# Reading a nanobody's interface with a DUF167 protein

The starting design is a nanobody that lays its CDR loops and part of its framework against the strands and loops of a DUF167 domain-containing protein from Anaerolinea thermolimosa.

Target: MKMRKNKASRFHDGQAGAAITVSVTQNASRNEIHAVQENGLIEVRLTEKNPGRVNEALLAFLGGILGGAAHPLEIVAGIQSSEKLVTILGLSAEQVQEKILAQIPHQ

Starting nanobody: QVQLQESGGGLVQAGGSLRLSCAASGSISSDNIMTWYRQAPGKQREWVATMFSTRTMSYASSVEGRFTLSRDNAKNTVYLQMNSLKPEDTAVYYCNLMEYFRSYWGQGTQVTVSS

Numbering runs sequentially along each chain. All structures are predicted, and every binding outcome is computed from them rather than measured.

In CDR3, F101 sits among the target's I20, V36, I42, V96, Q97 and I100, while Y100 pairs backbones with target N39. In CDR2, F52 covers target T21, A77, E83, K84 and L85. CDR1 reaches target T21 and N39, and framework W47 rests against target V76 and A77.

Each candidate edits the incumbent, the best design so far. Edited residues are the binder's, and the residues they contact are the target's.

## CDR3 and the target's N39 loop

T56 hydrogen-bonds to target E83, and Y100 lies against N39, G40 and Q97. Is T56R/Y100W predicted to give the target a stronger partner?

Result: No, a weaker one is predicted. Arginine meets S81 instead, and tryptophan keeps the backbone bond but leans on V36, Q37, E38 and L101. The binder shifts and M98 leaves target L85, perhaps to accommodate the larger ring.

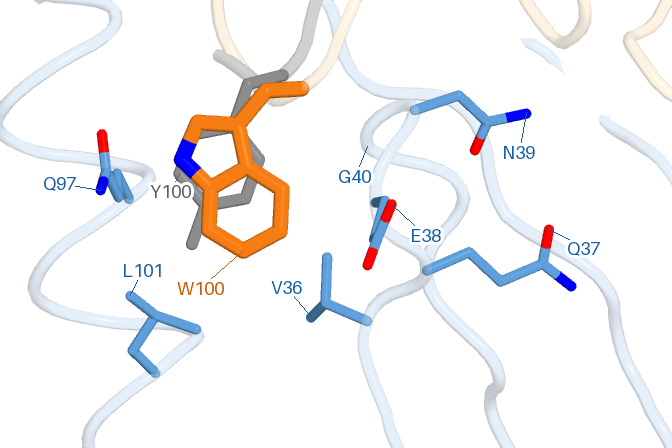
Y100W near target V36, E38, N39 and L101, with the old side chain gray, the new one orange and the target blue. The close-ups each come from a single predicted structure, whose polar contacts are dashed; the description keeps to bonds found in a majority of the models.

M98 touches target A19, I20, T21 and L85, close to Y100's place on N39. Would M98Q/Y100G be expected to bind less well than the incumbent?

Result: Yes, weaker binding is predicted. Glutamine bonds to A19's backbone, glycine keeps only the N39 backbone bond, and the binder moves. Losing both side chains' packing may be too costly.

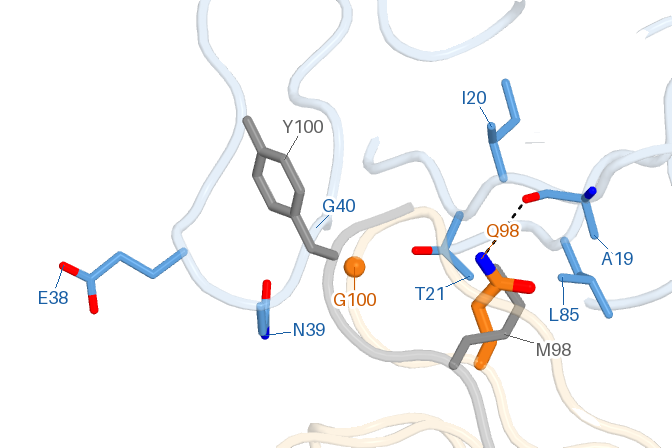
Y100G and M98Q beside target A19, T21, N39 and L85.

T54 touches and hydrogen-bonds to target E83, while Y100 covers G40 and Q97. What is the predicted binding outcome of T54S/Y100G?

Result: No meaningful shift. Serine still bonds to E83 and glycine to N39's backbone. The edits could be harmless, or they could cancel.

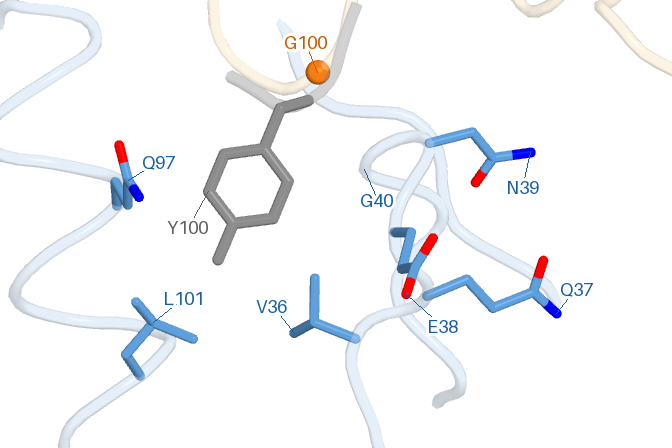
Y100G beside target E38, N39, G40 and Q97.

## CDR2 and its neighbors along the target's strands

I33 touches target T21, S53 bonds to N39, T54 bonds to E83, and S58 grazes A77 and G78. Would I33T/S53K/T54M/S58N be worth keeping for predicted binding?

Result: No, it declines sharply, and no reliable complex emerges. Methionine lacks the hydroxyl that bonded to E83, one possible cause among several.

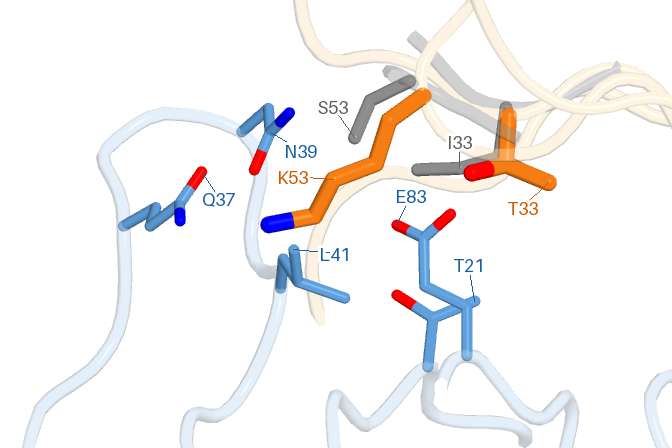
S53K and I33T near target T21, N39 and E83, with the variant laid onto the earlier design's pose.

T54 offers target E83 both a hydrogen bond and packing. Does T54S alone make a stronger predicted partner?

Result: Yes, and it becomes the incumbent. Serine keeps the bond without the packing, so the hydroxyl appears to be what matters. This also suggests that Y100G offset a gain earlier.

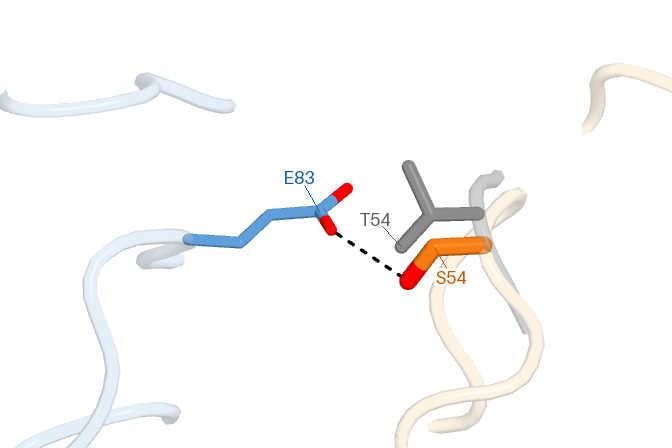
T54S beside target E83.

T50 lightly brushes target A77 and L85, S53 brushes N39 and E83, and T56 brushes S81. S58 now bonds to G78's backbone. Is T50G/S53D/T56S/S58P predicted to bind less well?

Result: Yes, far weaker binding is expected, with no dependable placement. Proline cannot donate a hydrogen bond, and aspartate may repel E83, though neither is tested alone.

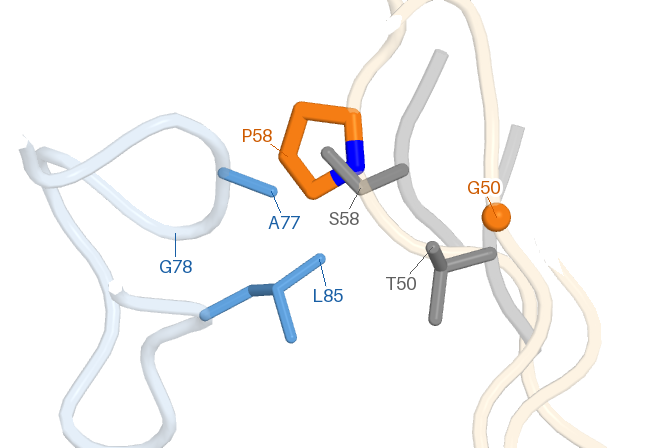
S58P and T50G near target A77, G78 and L85.

S58 bonds to the backbone of target G78, while S103 in CDR3 has no lasting contact. How does predicted binding respond to S58D/S103H?

Result: It improves, and both edits are carried forward. Aspartate keeps the G78 bond, histidine reaches F11 and A18, and Y100 trades packing against N39 for E38. The added ring contact is a plausible reason, although the edits are not separated.

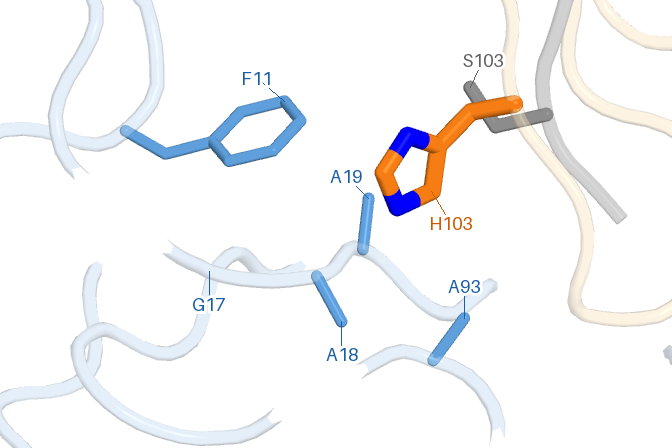
S103H beside target F11, A18 and A19.

## The aromatic side chains and their surroundings

D31 touches target N39, and F52 covers the patch around L85. Y100 meets E38, G40 and Q97, and F101 fills the hollow by I20 and V96. Would D31N/F52I/Y100H/F101E be worth adopting?

Result: No, predicted binding falls steeply and the binder docks differently. Asparagine grazes Q15, isoleucine meets H12 and L85, histidine finds no stable partner, and glutamate lands near the like-charged E74. Replacing these aromatics probably removes the anchors.

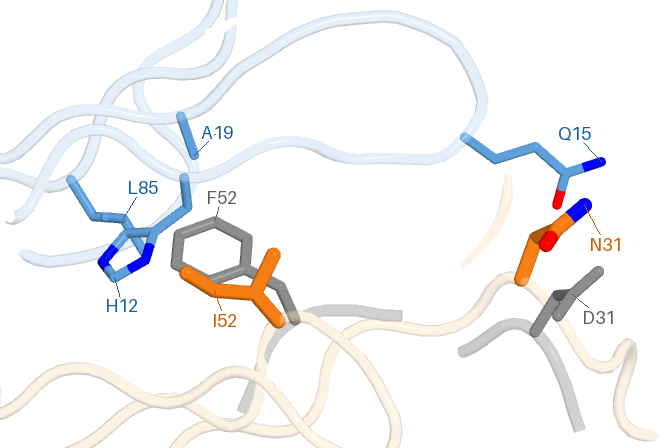
F52I and D31N near target H12, Q15 and L85, with the old binder laid onto the new pose.

M57 makes no regular contact, D58 bonds to target G78, M98 touches A19, I20 and L85, and Y100 lies over G40. Might M57L/D58S/M98Q/Y100G give a stronger predicted partner?

Result: No, a much weaker one is predicted. The G78 bond survives and leucine stays clear, but glutamine only skims the target and glycine offers just a backbone bond. As the binder slides, F101 loses V96 and H103 loses F11 and A18, suggesting that CDR3 loosens as a whole.

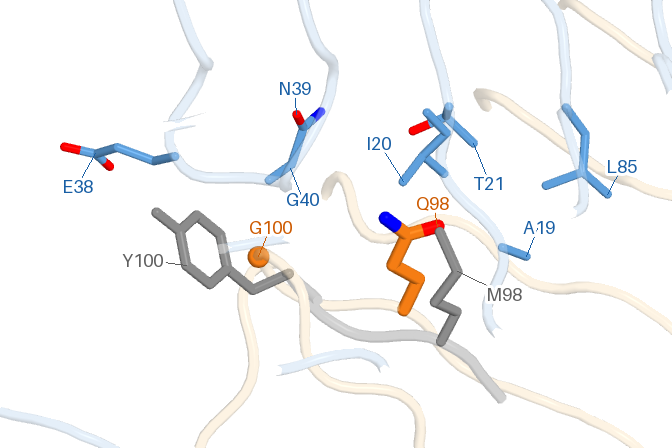
Y100G and M98Q near target I20, T21, N39 and G40.

I33, in CDR1, rests against target T21. Is weaker binding expected from I33S?

Result: No, comparable binding is predicted, and the incumbent stays. Serine hardly reaches T21 and Y100 loses E38, so these contacts seem dispensable.

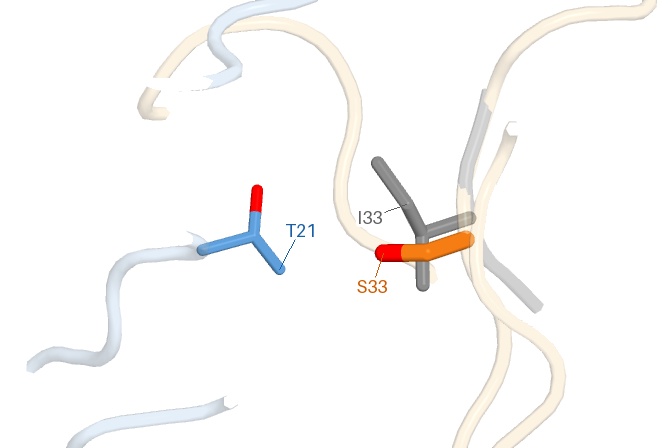
I33S beside target T21.

Y100 spreads across target E38, G40 and Q97. What does Y100T do to predicted binding?

Result: It causes a large reduction. Threonine only brushes E38, N39 and G40, the binder shifts, and H103 loses A18. Glycine seemed less costly in an earlier design, so threonine's branched shape may disturb the loop beyond the loss of the ring.

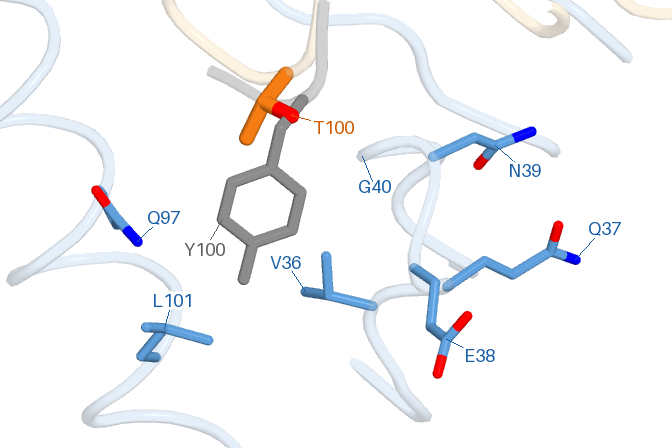
Y100T beside target E38, N39, G40 and Q97.

## Contacts around the target's A19, T21 and E83

R55 has no settled partner, D58 bonds to target G78, M98 touches A19, I20 and L85, and H103 meets F11 and A18. Would R55G/D58A/M98Q/H103N be worth keeping?

Result: No, modelled binding declines greatly. Glycine makes no contact and alanine drops the G78 bond. Glutamine touches I20, asparagine bonds to A19's backbone, and binder Y94 and Y100 gain F11 and V36. These gains apparently cannot replace what is lost.

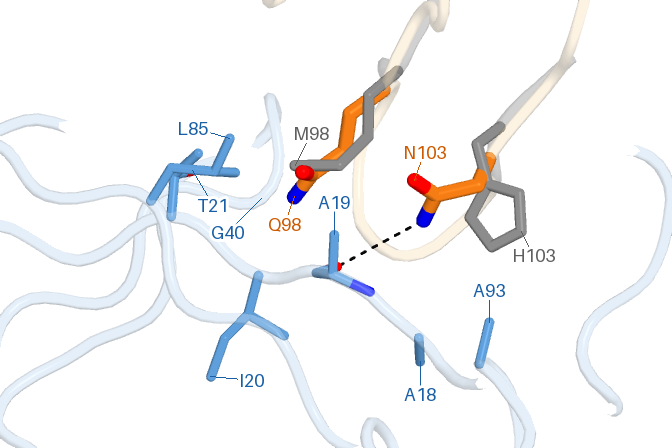
M98Q and H103N near target A18, A19, I20 and L85.

T56 only grazes target E83, and M98 lies against A19, I20 and L85. Is T56R/M98Q expected to make a stronger partner?

Result: No, a weaker one is expected. Arginine bonds to S81 and E83's backbone and forms a salt bridge with E83, while glutamine bonds to T21. Y100 gains V36 and H103 loses A18. The new polar contacts may not repay the lost packing and the cost of shedding water.

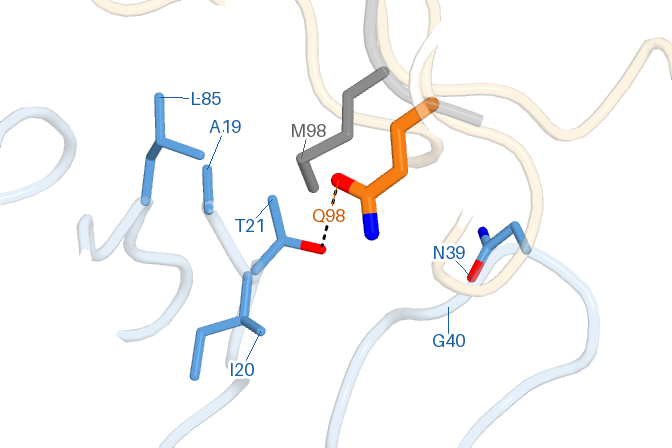
M98Q beside target A19, I20, T21 and L85.

S54 bonds to target E83, T56 brushes it, D58 bonds to G78, and H103 touches F11 and A18. Should S54D/T56S/D58S/H103S be expected to bind less well?

Result: Yes, it is predicted to do much worse, and its placement is uncertain. Aspartate at 54 would face the acidic E83, a likely clash of charges, while the histidine ring is also gone.

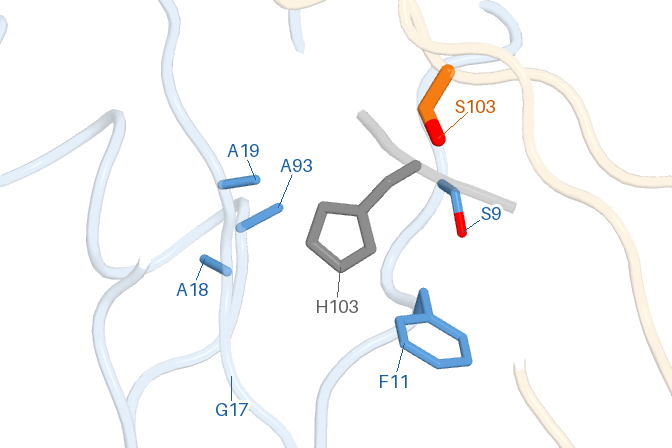
H103S near target F11, A18 and A19.

## The hydrophobic patches and their polar borders

D31 touches target N39, S53 skims N39 and E83, F52 spans T21 to L85, and F101 nestles among I20, I42 and V96. What is the predicted outcome of D31N/F52I/S53F/F101V?

Result: A severe reduction, with no trustworthy binding arrangement. Smaller branched side chains may underfill both phenylalanine sites, and a ring at 53 may crowd its polar neighbors.

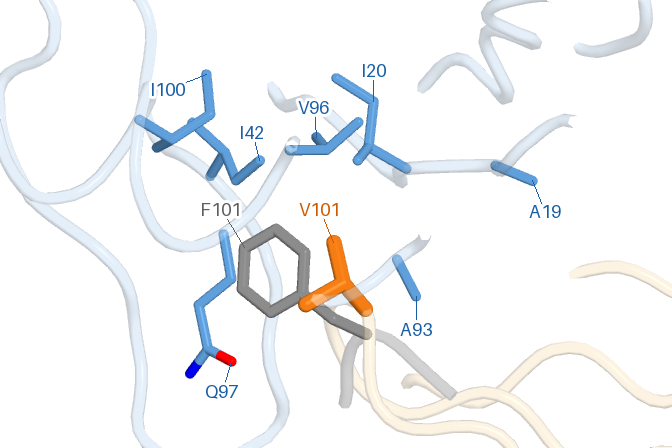
F101V among target I20, I42, V96 and I100.

S53 and T56 lie at the edge of target E83, Y100 covers G40 and Q97, and F101 occupies its hollow. Would S53K/T56S/Y100D/F101P be worth adopting?

Result: No, predicted binding drops heavily and the complex cannot be modelled reliably. CDR3 loses both of these rings, and proline may also bend the loop.

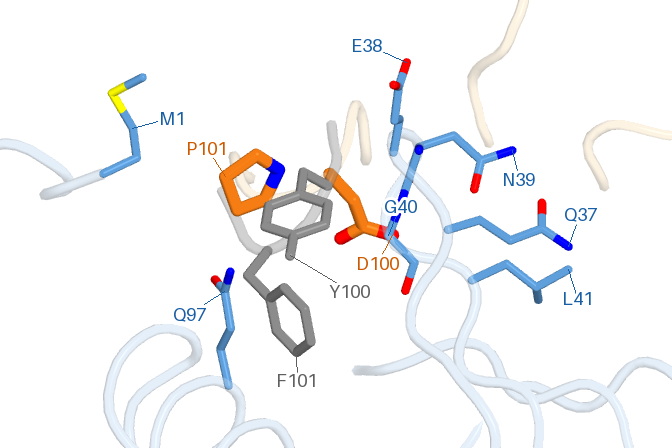
F101P and Y100D near target E38, N39, G40 and Q97.

I33 touches target T21, T56 grazes E83, M98 meets A19, I20 and L85, and E99 has no consistent contact. Does I33S/T56R/M98Q/E99V give a stronger predicted partner?

Result: Yes, and all these edits enter the incumbent. Glutamine lies against T21 and bonds to it, arginine bonds to S81 and E83's backbone, and serine and valine just brush T21 and N39. Binder D31 and S53 gain bonds to N39 and E83, Y100 trades G40 for V36, and H103 loses A18.

I33S alone was neutral and T56R/M98Q was unfavorable, so context matters. Perhaps serine makes room for glutamine, or removing E99's charge helps near the acidic E38; the contacts do not settle it.

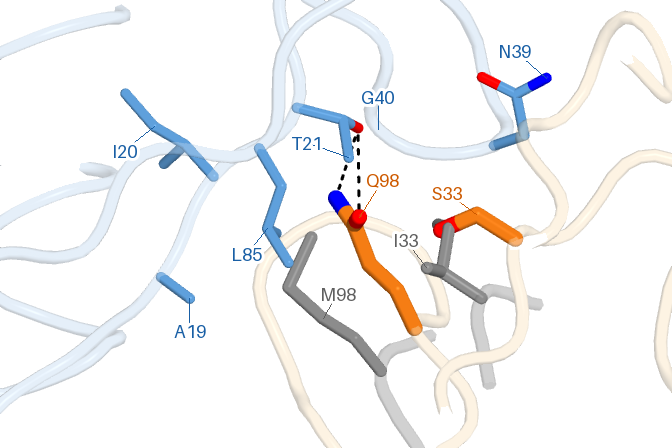
M98Q and I33S near target A19, T21 and N39.

F52 lies against target T21, A77, E83, K84 and L85. Would F52Y be expected to bind less well?

Result: Yes, far weaker binding is predicted. Tyrosine loses A77 and L85, and the binder shifts. Binder S53 swaps E83 for N39, D31 loses its N39 bond, R56 loses its packing against S81, and R45 gains F11. The added hydroxyl probably fits poorly in this snug, largely nonpolar site.

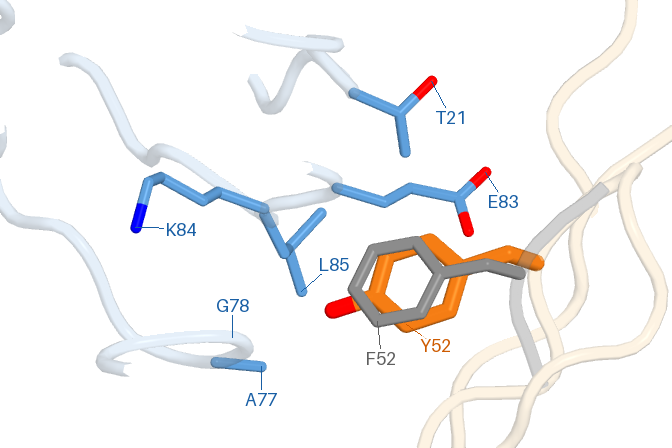
F52Y among target T21, A77, E83, K84 and L85.

## What this target wants from a binder

The best design carries I33S/T54S/T56R/S58D/M98Q/E99V/S103H. It is predicted to bind far better than the start, with a confidently modelled interface.

Final nanobody: QVQLQESGGGLVQAGGSLRLSCAASGSISSDNSMTWYRQAPGKQREWVATMFSSRRMDYASSVEGRFTLSRDNAKNTVYLQMNSLKPEDTAVYYCNLQVYFRHYWGQGTQVTVSS

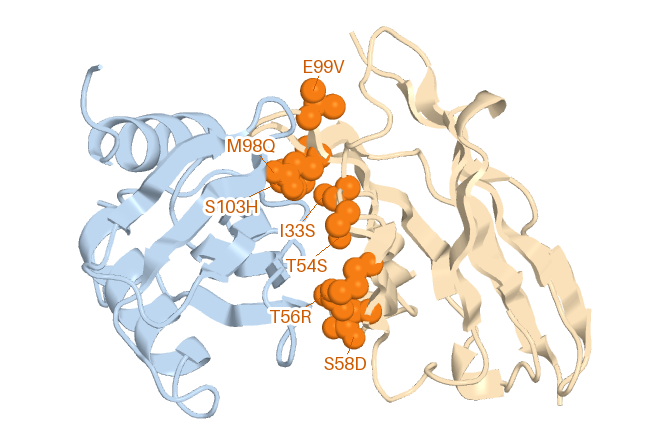
The final complex, with the target pale blue, the binder pale orange and side chains that differ from the start as orange spheres.

The predictions favor an aromatic core: phenylalanine at 52 against target A77 and L85, tyrosine at 100 along the N39 loop, and phenylalanine at 101 in the hollow lined by I20, I42 and V96. Single edits support the first two; F101 was only replaced alongside other residues, always unfavorably.

Around that core, they favor serines at 53 and 54 facing target E83, a polar side chain at 58 bonding to G78, and histidine at 103 near F11. The framework extends the interface, with W47 against target V76 and A77, and Y37 and W105 against F11. R56 and Q98 supply hydrogen bonds, but are favored only together with S33 and V99.

The predictions argue against a hydroxyl on ring 52, shrinking or charging the CDR3 aromatics, and, less certainly, placing acids beside target E83. Extra hydrogen bonds alone do not ensure better predicted binding.